An antibody Fv on a Vibrio tetratricopeptide repeat domain: reading the interface one mutant at a time

The target is a tetratricopeptide repeat group 5 domain-containing protein from Vibrio, possibly just one domain of it. Such repeats are built from pairs of helices and often serve as protein-binding scaffolds. The binder is an antibody Fv, with a heavy chain (HC) and a light chain (LC), each numbered sequentially from its first residue.

Target: MFGLAASTYRSLGMYSEALIYFEQTLNEYPSSIEVQPFYAMCLYNLGRHKEATSLLLKLLVSTTNSDAINEYQRAISLYAQDLDKTW
Starting design: VH: EVQLVESGGGVVQPGGSLRLSCVASGFTFSKYDFNWVRQAPGKGLEWVAFVLRGSGKKYYAESVRGRFTISRDDSKNTVFLQMDSLRPEDTAIYYCAKAQIYFTGGKQIIVFAHWGQGTLVTVSS VL: QSALTQPASVSGSPGQSITISCTGTTSDVSLLNYVSWYQQHPGKAPKAIIFDVTKRLSGISNRFSGSKFGNTASLTISGLQAEDEADYYCAAEAALFTWLFGGGTKVTVL

This is the structural model for those sequences.
Amino acid sequence: MFGLAASTYRSLGMYSEALIYFEQTLNEYPSSIEVQPFYAMCLYNLGRHKEATSLLLKLLVSTTNSDAINEYQRAISLYAQDLDKTW
Amino acid sequence: EVQLVESGGGVVQPGGSLRLSCVASGFTFSKYDFNWVRQAPGKGLEWVAFVLRGSGKKYYAESVRGRFTISRDDSKNTVFLQMDSLRPEDTAIYYCAKAQIYFTGGKQIIVFAHWGQGTLVTVSS
Amino acid sequence: QSALTQPASVSGSPGQSITISCTGTTSDVSLLNYVSWYQQHPGKAPKAIIFDVTKRLSGISNRFSGSKFGNTASLTISGLQAEDEADYYCAAEAALFTWLFGGGTKVTVL
Repeated sequence: MFGLAASTYRSLGMYSEALIYFEQTLNEYPSSIEVQPFYAMCLYNLGRHKEATSLLLKLLVSTTNSDAINEYQRAISLYAQDLDKTW
Repeated sequence: EVQLVESGGGVVQPGGSLRLSCVASGFTFSKYDFNWVRQAPGKGLEWVAFVLRGSGKKYYAESVRGRFTISRDDSKNTVFLQMDSLRPEDTAIYYCAKAQIYFTGGKQIIVFAHWGQGTLVTVSS
Repeated sequence: QSALTQPASVSGSPGQSITISCTGTTSDVSLLNYVSWYQQHPGKAPKAIIFDVTKRLSGISNRFSGSKFGNTASLTISGLQAEDEADYYCAAEAALFTWLFGGGTKVTVL
């Protein structure tokens, strides 16, 4: 279920307010994974690109059925926790 | 009330196998993720395995990878831990824990909010 | 060894404040962005008390607070009471859906 208030605030450019409502929606409905991409886009709108990318990578790993992507699950999962990590 | 009840612990020789069960009640099982966390006698906590809702994707500590298999059966509200090739260092109380997910401050945060009372596994000759 | 280092024990008198440290390695500074804290009384299952470094779970006394500075997360217990005598563990999600626990700190109330 999509958070109507969050989507409305984001469409108006009220990104900080939208973020709060997205978090409320996700916390009320933690299984509603379809909301997560819009939460990440809201983070992008706020200039929080590392956090947005991290959330999308976490969503990709947890939902993908691709054997090719799953071969890299451990690496993606590590970078999702810290995109700037060096080896 | 959320309840998690582990069973299936016991005494086994090195190289043996055990299957642990964790039966859950008091919440909609299919909406949540689950863990196994173990504690050797007199020692600290060690995370063992995690299983996602839906897909059932599985994640393991390096110490058990290739030997243990976590799984879930949503029709029985049950989480399993199949333990093969057991070693003396696997001796521990094994706890089942329900994950709580929070989205806050631009982050996904997972905490082990509810725990069972554990089941003892002893690996000795 | 755990990548999260805690002191083995900390003690204090009733009414005092104590602090338990949880230190990551310099290469794992990001681990502290996801720190949670667990309390375990003898013979009992662990209980989550703090998540996301500073946030208390519902029902947890405000005597428990969490913080982070540099490469160290800290749990502070103010107004120390006998019931606070327990083992305390920090934990972090080191990679997605995988966790590390600190070695644990035994708190003794004198």

All structures here are modelled, and the effects on binding are predictions made from those models; nothing has been measured.

The site lies mostly on helices. Target Leu26, Tyr39, Leu43, Leu55, Val61 and Leu78 offer nonpolar surface, while Glu23, Arg48, Lys58, Arg74, Asp82 and Lys85 bring charge. In the starting model, CDR-H3 places HC Phe103 against target Leu26, Gln36 and Tyr39. HC Gly105 and Gly106 follow with backbone hydrogen bonds, both reaching target Glu23. CDR-H2 runs along target Ser62 to Gln73, and the light chain covers Lys58, Ser77, Leu78 and Gln81. Charge pairs join HC Glu62 to target Arg74 and LC Asp28 to target Lys85.

The first mutant is HC I101L/Y102L/F103W, all in CDR-H3. HC Ile101 and Tyr102 only graze target Asn27; HC Phe103 fills the nonpolar patch and hydrogen-bonds to Asn27 through its backbone. The mutant ranks far worse, and the starting design remains the running best. The model finds no placement it trusts, so there are no new contacts to read. Trp is bulkier than Phe and may not fit, but the neighbouring mutations could equally be responsible.

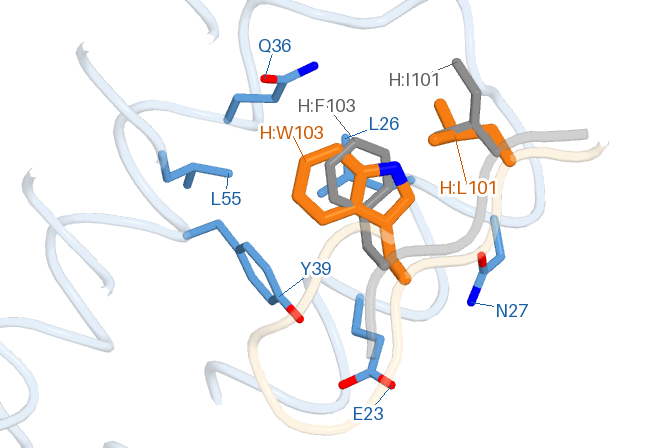
Close-up of HC F103W and I101L, with the old side chains in gray, the new ones in orange and target residues, including Leu26, Gln36, Tyr39 and Leu55, in blue. Here and below, any dashes link polar atoms that lie close in one sampled model; the text follows the consensus of the predictions, so the two can differ.

Next comes HC G106F with LC Y34Q. HC Gly106 makes backbone hydrogen bonds to target Glu23 and Tyr39. LC Tyr34, in CDR-L1, hydrogen-bonds to target Lys58 and lies on Gln81. This mutant comes out far behind in the prediction and is dropped. Again no reliable pose emerges. A likely reason is that a large ring has little room where glycine had no side chain at all, though Y34Q may contribute.

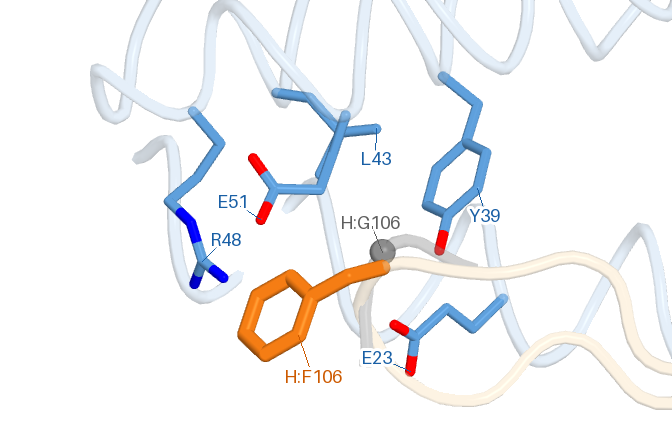
Close-up of HC G106F, with target Glu23, Tyr39, Leu43, Arg48 and Glu51.

The same glycine changes in HC G106P/LC S27G. LC Ser27 only brushes target Lys85. By the model, this mutant is far less likely to bind, and the running best stands. The pose is once more too uncertain to interpret. Proline is rigid and lacks the backbone N-H that glycine has, which may disturb this loop.

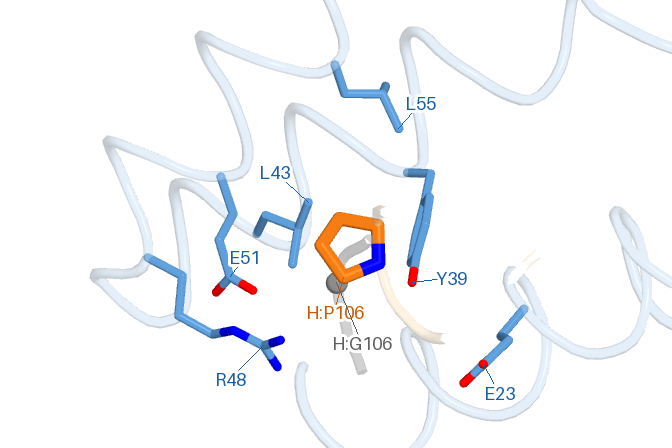
Close-up of HC G106P, with target Glu23, Tyr39, Leu43, Arg48, Glu51 and Leu55.

Now one position earlier: HC G105D with LC A95E. HC Gly105 hydrogen-bonds through its backbone to target Glu23 and Arg48, while LC Ala95, in CDR-L3, rests on Ser77 and Leu78. The mutant ranks worse and is not kept. HC Asp105 retains both backbone bonds, and LC Glu95 moves to a salt bridge with target Arg74. Losing the nonpolar contact with Leu78 may cost more than the new charge pair returns, but the two mutations are not separated.

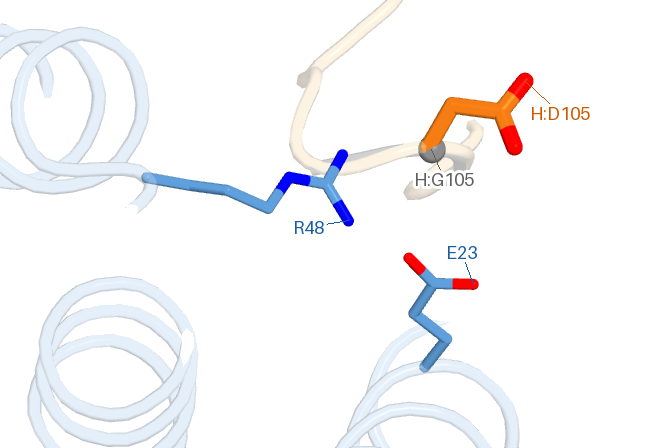
Close-up of HC G105D, with target Glu23 and Arg48.

The next mutant is HC D33S/S55T with LC A94P. HC Asp33 has no steady contact with the target, HC Ser55 lightly touches Ser62, and LC Ala94 lightly touches Leu78 and Gln81. It ranks better, and all three mutations carry forward. HC Thr55 now reaches Thr63 as well, still lightly, and LC Asn33 gains a hydrogen bond to the backbone of target Gln81. These small changes don't fully explain the gain, or say which mutation earns it.

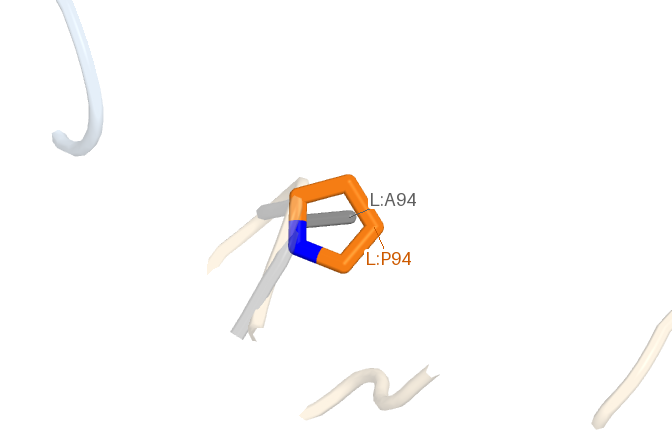
Close-up of LC A94P, where no target residue is close enough to be drawn.

On that background comes HC R53Y with LC S30G/P94A, the last of these restoring the original alanine. HC Arg53 packs against target Pro30 and hydrogen-bonds to its backbone; LC Ser30 sits against Asp82; LC Pro94 makes only light contact. The prediction hardly moves, so the running best stays. HC Tyr53 shifts to target Ser31, LC Gly30 keeps a faint touch on Asp82, and the backbone of LC Ser27 gains a bond to Lys85. Gains and losses may simply balance.

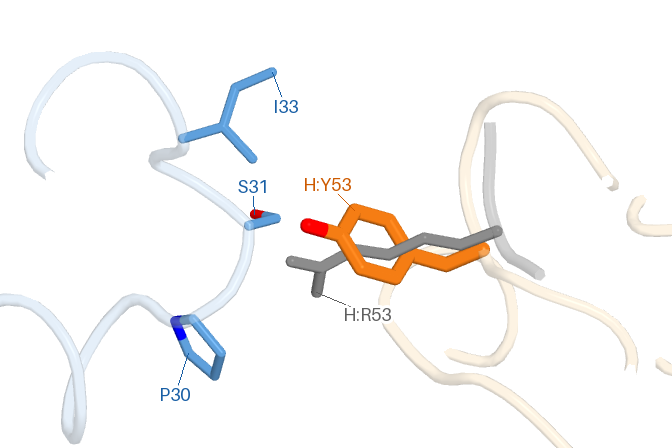
Close-up of HC R53Y, with target Pro30, Ser31 and Ile33.

Then HC K31D/A113D with LC L31I. HC Lys31, in CDR-H1, grazes target Ser31; the other two residues make no steady contact. This mutant comes out ahead in the prediction and becomes the running best. HC Asp31 now packs on target Pro30, and LC Ser30 hydrogen-bonds to Asp82. The shorter side chain may settle more closely at Pro30, but the three mutations arrive together, so the credit stays shared.

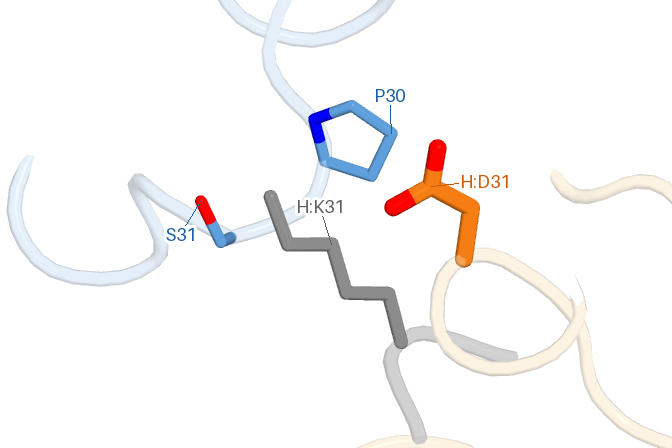
Close-up of HC K31D, with target Pro30 and Ser31.

Next is HC Y59W/I110T. HC Tyr59, in CDR-H2, packs on target Gln73, while HC Ile110 has no steady contact. The mutant ranks higher, and both mutations are kept. HC Trp59 stays on Gln73 and adds a hydrogen bond to target Ser77, and the backbone of HC Lys58 now bonds to Gln73. Against that, LC Asn33 loses its bond to Gln81 and LC Leu96 its packing on Val61. The larger aromatic surface plausibly helps, though I110T is not ruled out.

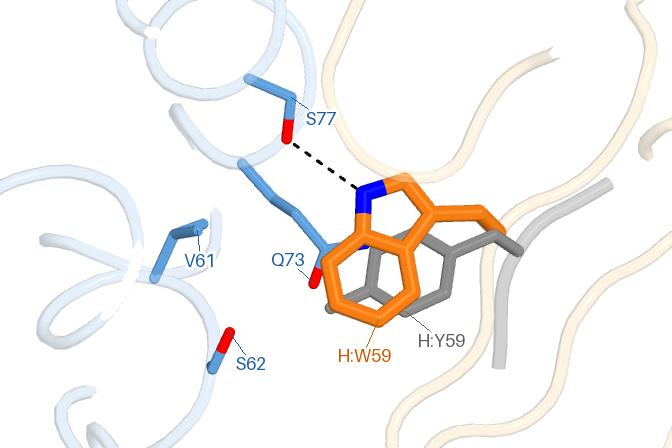
Close-up of HC Y59W, with target Val61, Ser62, Gln73 and Ser77.

HC D31S/G106L with LC S27T follows. HC Asp31 sits on target Pro30, HC Gly106 holds its backbone bonds to Glu23 and Tyr39, and LC Ser27 has no steady contact. By the model, this one is far less likely to bind, and it goes no further. HC Leu106 packs on target Leu43, Arg48 and Glu51, but the backbone bonds of both HC Gly105 and residue 106 disappear, as does the Pro30 contact. The added bulk probably pushes the loop out of place.

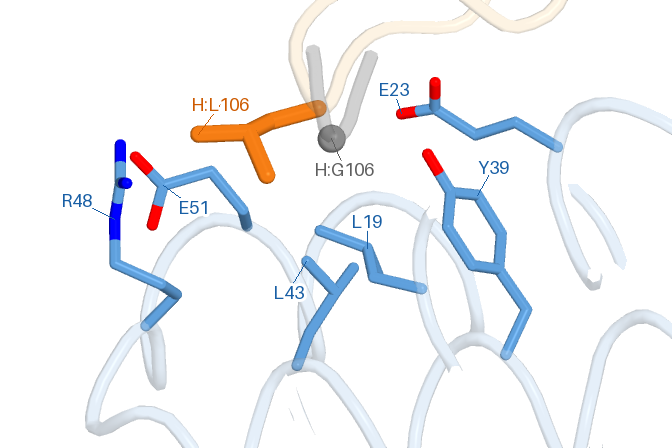
Close-up of HC G106L, with target Leu19, Glu23, Tyr39, Leu43, Arg48 and Glu51.

Back to the aromatic anchor, with HC F103L/LC Y34L. In the running best, HC Phe103 also reaches target Leu55, and LC Tyr34 still contacts Lys58 and Gln81. The mutant ranks lower and is set aside. HC Leu103 keeps Leu26, Gln36, Tyr39 and the backbone bond to Asn27, but loses Leu55. LC Leu34 merely brushes Gln81, and HC Gly106 loses its bond to Glu23. Leucine, smaller and without a ring, may fill the patch less well.

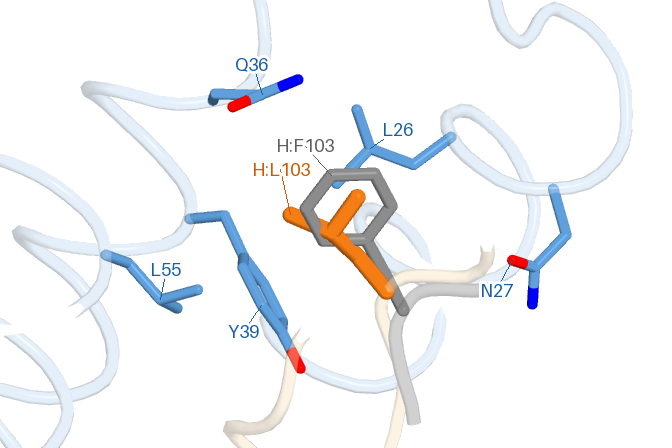
Close-up of HC F103L, with target Leu26, Asn27, Gln36, Tyr39 and Leu55.

Another mutant combines HC T55R/G105Q with LC S30G. HC Thr55 hydrogen-bonds to the backbone of target Ser62, HC Gly105 makes its two backbone bonds, and LC Ser30 bonds to Asp82. The prediction is essentially level, and the running best is unchanged. HC Arg55 bonds instead to the backbones of Thr63 and Thr64 and packs on Asn65; HC Gln105 keeps both bonds; LC Gly30 barely reaches Asp82. The new arginine contacts may offset the lost serine bond.

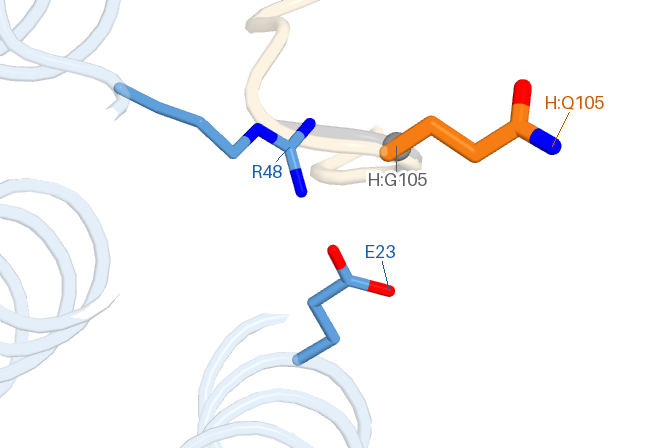
Close-up of HC G105Q, with target Glu23 and Arg48.

HC F103S/LC Y34R changes the anchor and LC Tyr34 together, starting from the same contacts as before. It falls far behind in the prediction. HC Ser103 still touches Leu26 and Tyr39, now with Glu23, and keeps its backbone bond to Asn27, but Gln36 and Leu55 are lost. LC Arg34 packs on Gln81 without the Lys58 bond. New light-chain packing and a bond from HC Gln108 to Lys58 do not rescue it. A small polar side chain is probably a poor filler for this nonpolar patch.

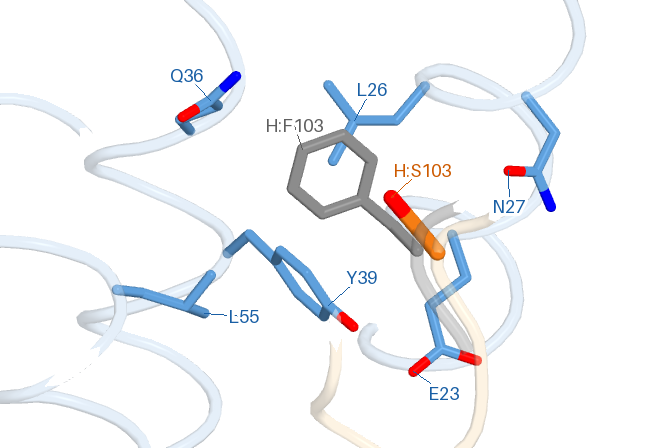
Close-up of HC F103S, with target Glu23, Leu26, Asn27, Gln36, Tyr39 and Leu55.

With HC Y102S/F103N and LC A95S, three contact residues change: HC Tyr102 grazes Asn27, HC Phe103 is the anchor, and LC Ala95 packs on Ser77 and Leu78. The mutant ranks far worse, with no dependable pose. Polar asparagine in place of the ring is a plausible cause, but not an isolated one.

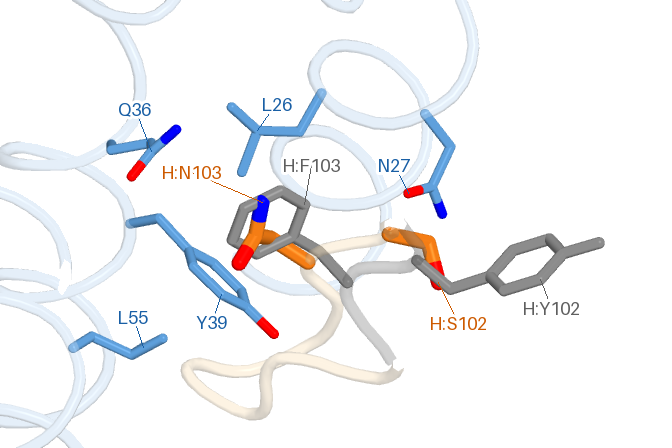
Close-up of HC F103N and Y102S, laid onto the earlier design's pose, with target Leu26, Asn27, Gln36, Tyr39 and Leu55.

LC Y34A/L96M stays within the light chain. LC Tyr34 has its Lys58 and Gln81 contacts; LC Leu96 packs on Lys58 and Ser77 and pairs backbone to backbone with Ser77. The mutant ranks about even, so nothing is carried forward. LC Ala34 loses steady contact, whereas LC Met96 keeps its contacts and adds Val61. Methionine, also nonpolar, may make up for the missing tyrosine.

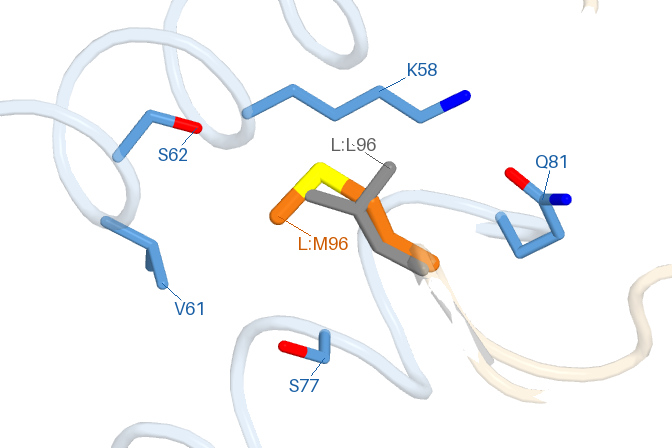
Close-up of LC L96M, with target Lys58, Val61, Ser62, Ser77 and Gln81.

HC Y102R/G105A joins LC N33R. HC Tyr102 grazes target Asn27, HC Gly105 makes its backbone bonds, and LC Asn33 has no steady contact. Here too the prediction shows no real change, and the running best holds. HC Arg102 still only grazes Asn27, HC Ala105 keeps both bonds, and LC Arg33 gains one to the backbone of Gln81. That extra bond brings no visible benefit, and the contacts don't say why.

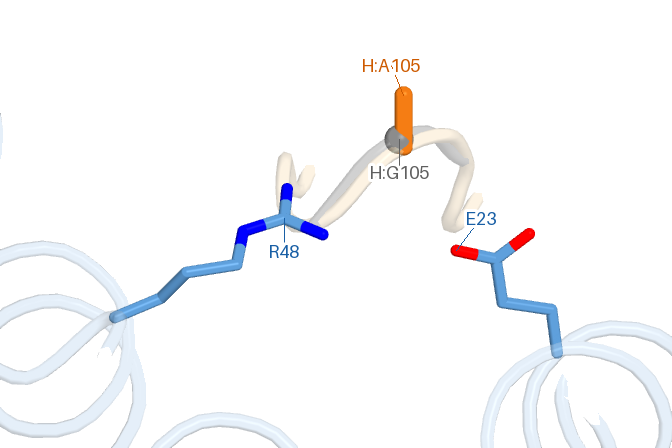
Close-up of HC G105A, with target Glu23 and Arg48.

That closes the series. The overall best is the design reached with HC Y59W/I110T, which also carries HC K31D/D33S/S55T/A113D and LC L31I/A94P. It is predicted to be far better than the starting design.

Final design: VH: EVQLVESGGGVVQPGGSLRLSCVASGFTFSDYSFNWVRQAPGKGLEWVAFVLRGTGKKWYAESVRGRFTISRDDSKNTVFLQMDSLRPEDTAIYYCAKAQIYFTGGKQITVFDHWGQGTLVTVSS VL: QSALTQPASVSGSPGQSITISCTGTTSDVSILNYVSWYQQHPGKAPKAIIFDVTKRLSGISNRFSGSKFGNTASLTISGLQAEDEADYYCAAEPALFTWLFGGGTKVTVL

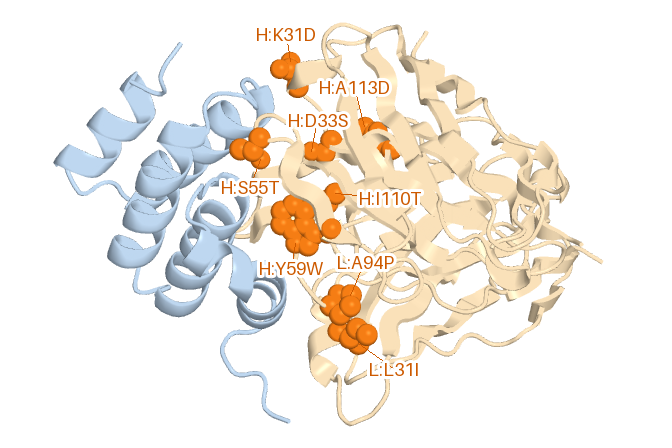
The whole final complex, with the target in pale blue, the binder in pale orange and the side chains that differ from the start as orange spheres.

So what does this target want from a binder? The predictions favor a phenylalanine at HC 103, set against target Leu26, Gln36, Tyr39 and Leu55. Leucine ranks worse there, and serine and asparagine far worse, as does tryptophan, although every one of these came with other mutations. Beside it, HC 106 seems to need glycine: phenylalanine, proline and leucine all fall far behind, again with companions. HC 105 is more forgiving, since its bonds come from the backbone; alanine and glutamine appear in level mutants, while aspartate appears in a worse one.

On CDR-H2, a broad aromatic at HC 59 looks favorable over target Gln73 and Ser77, and HC 55 suits a side chain that can hydrogen-bond to the backbone around Ser62 to Thr64. In the light chain, keep position 96 nonpolar, as leucine or methionine, and be wary of polar or charged replacements for the small LC Ala95. LC Ser30 looks replaceable by glycine. LC Tyr34 may be dispensable when position 96 compensates. The charge pairs with target Arg74 and Lys85 were never varied, so keeping them is sensible chemistry rather than a tested lesson. Above all, avoid bulk at HC 106 and small polar side chains at HC 103.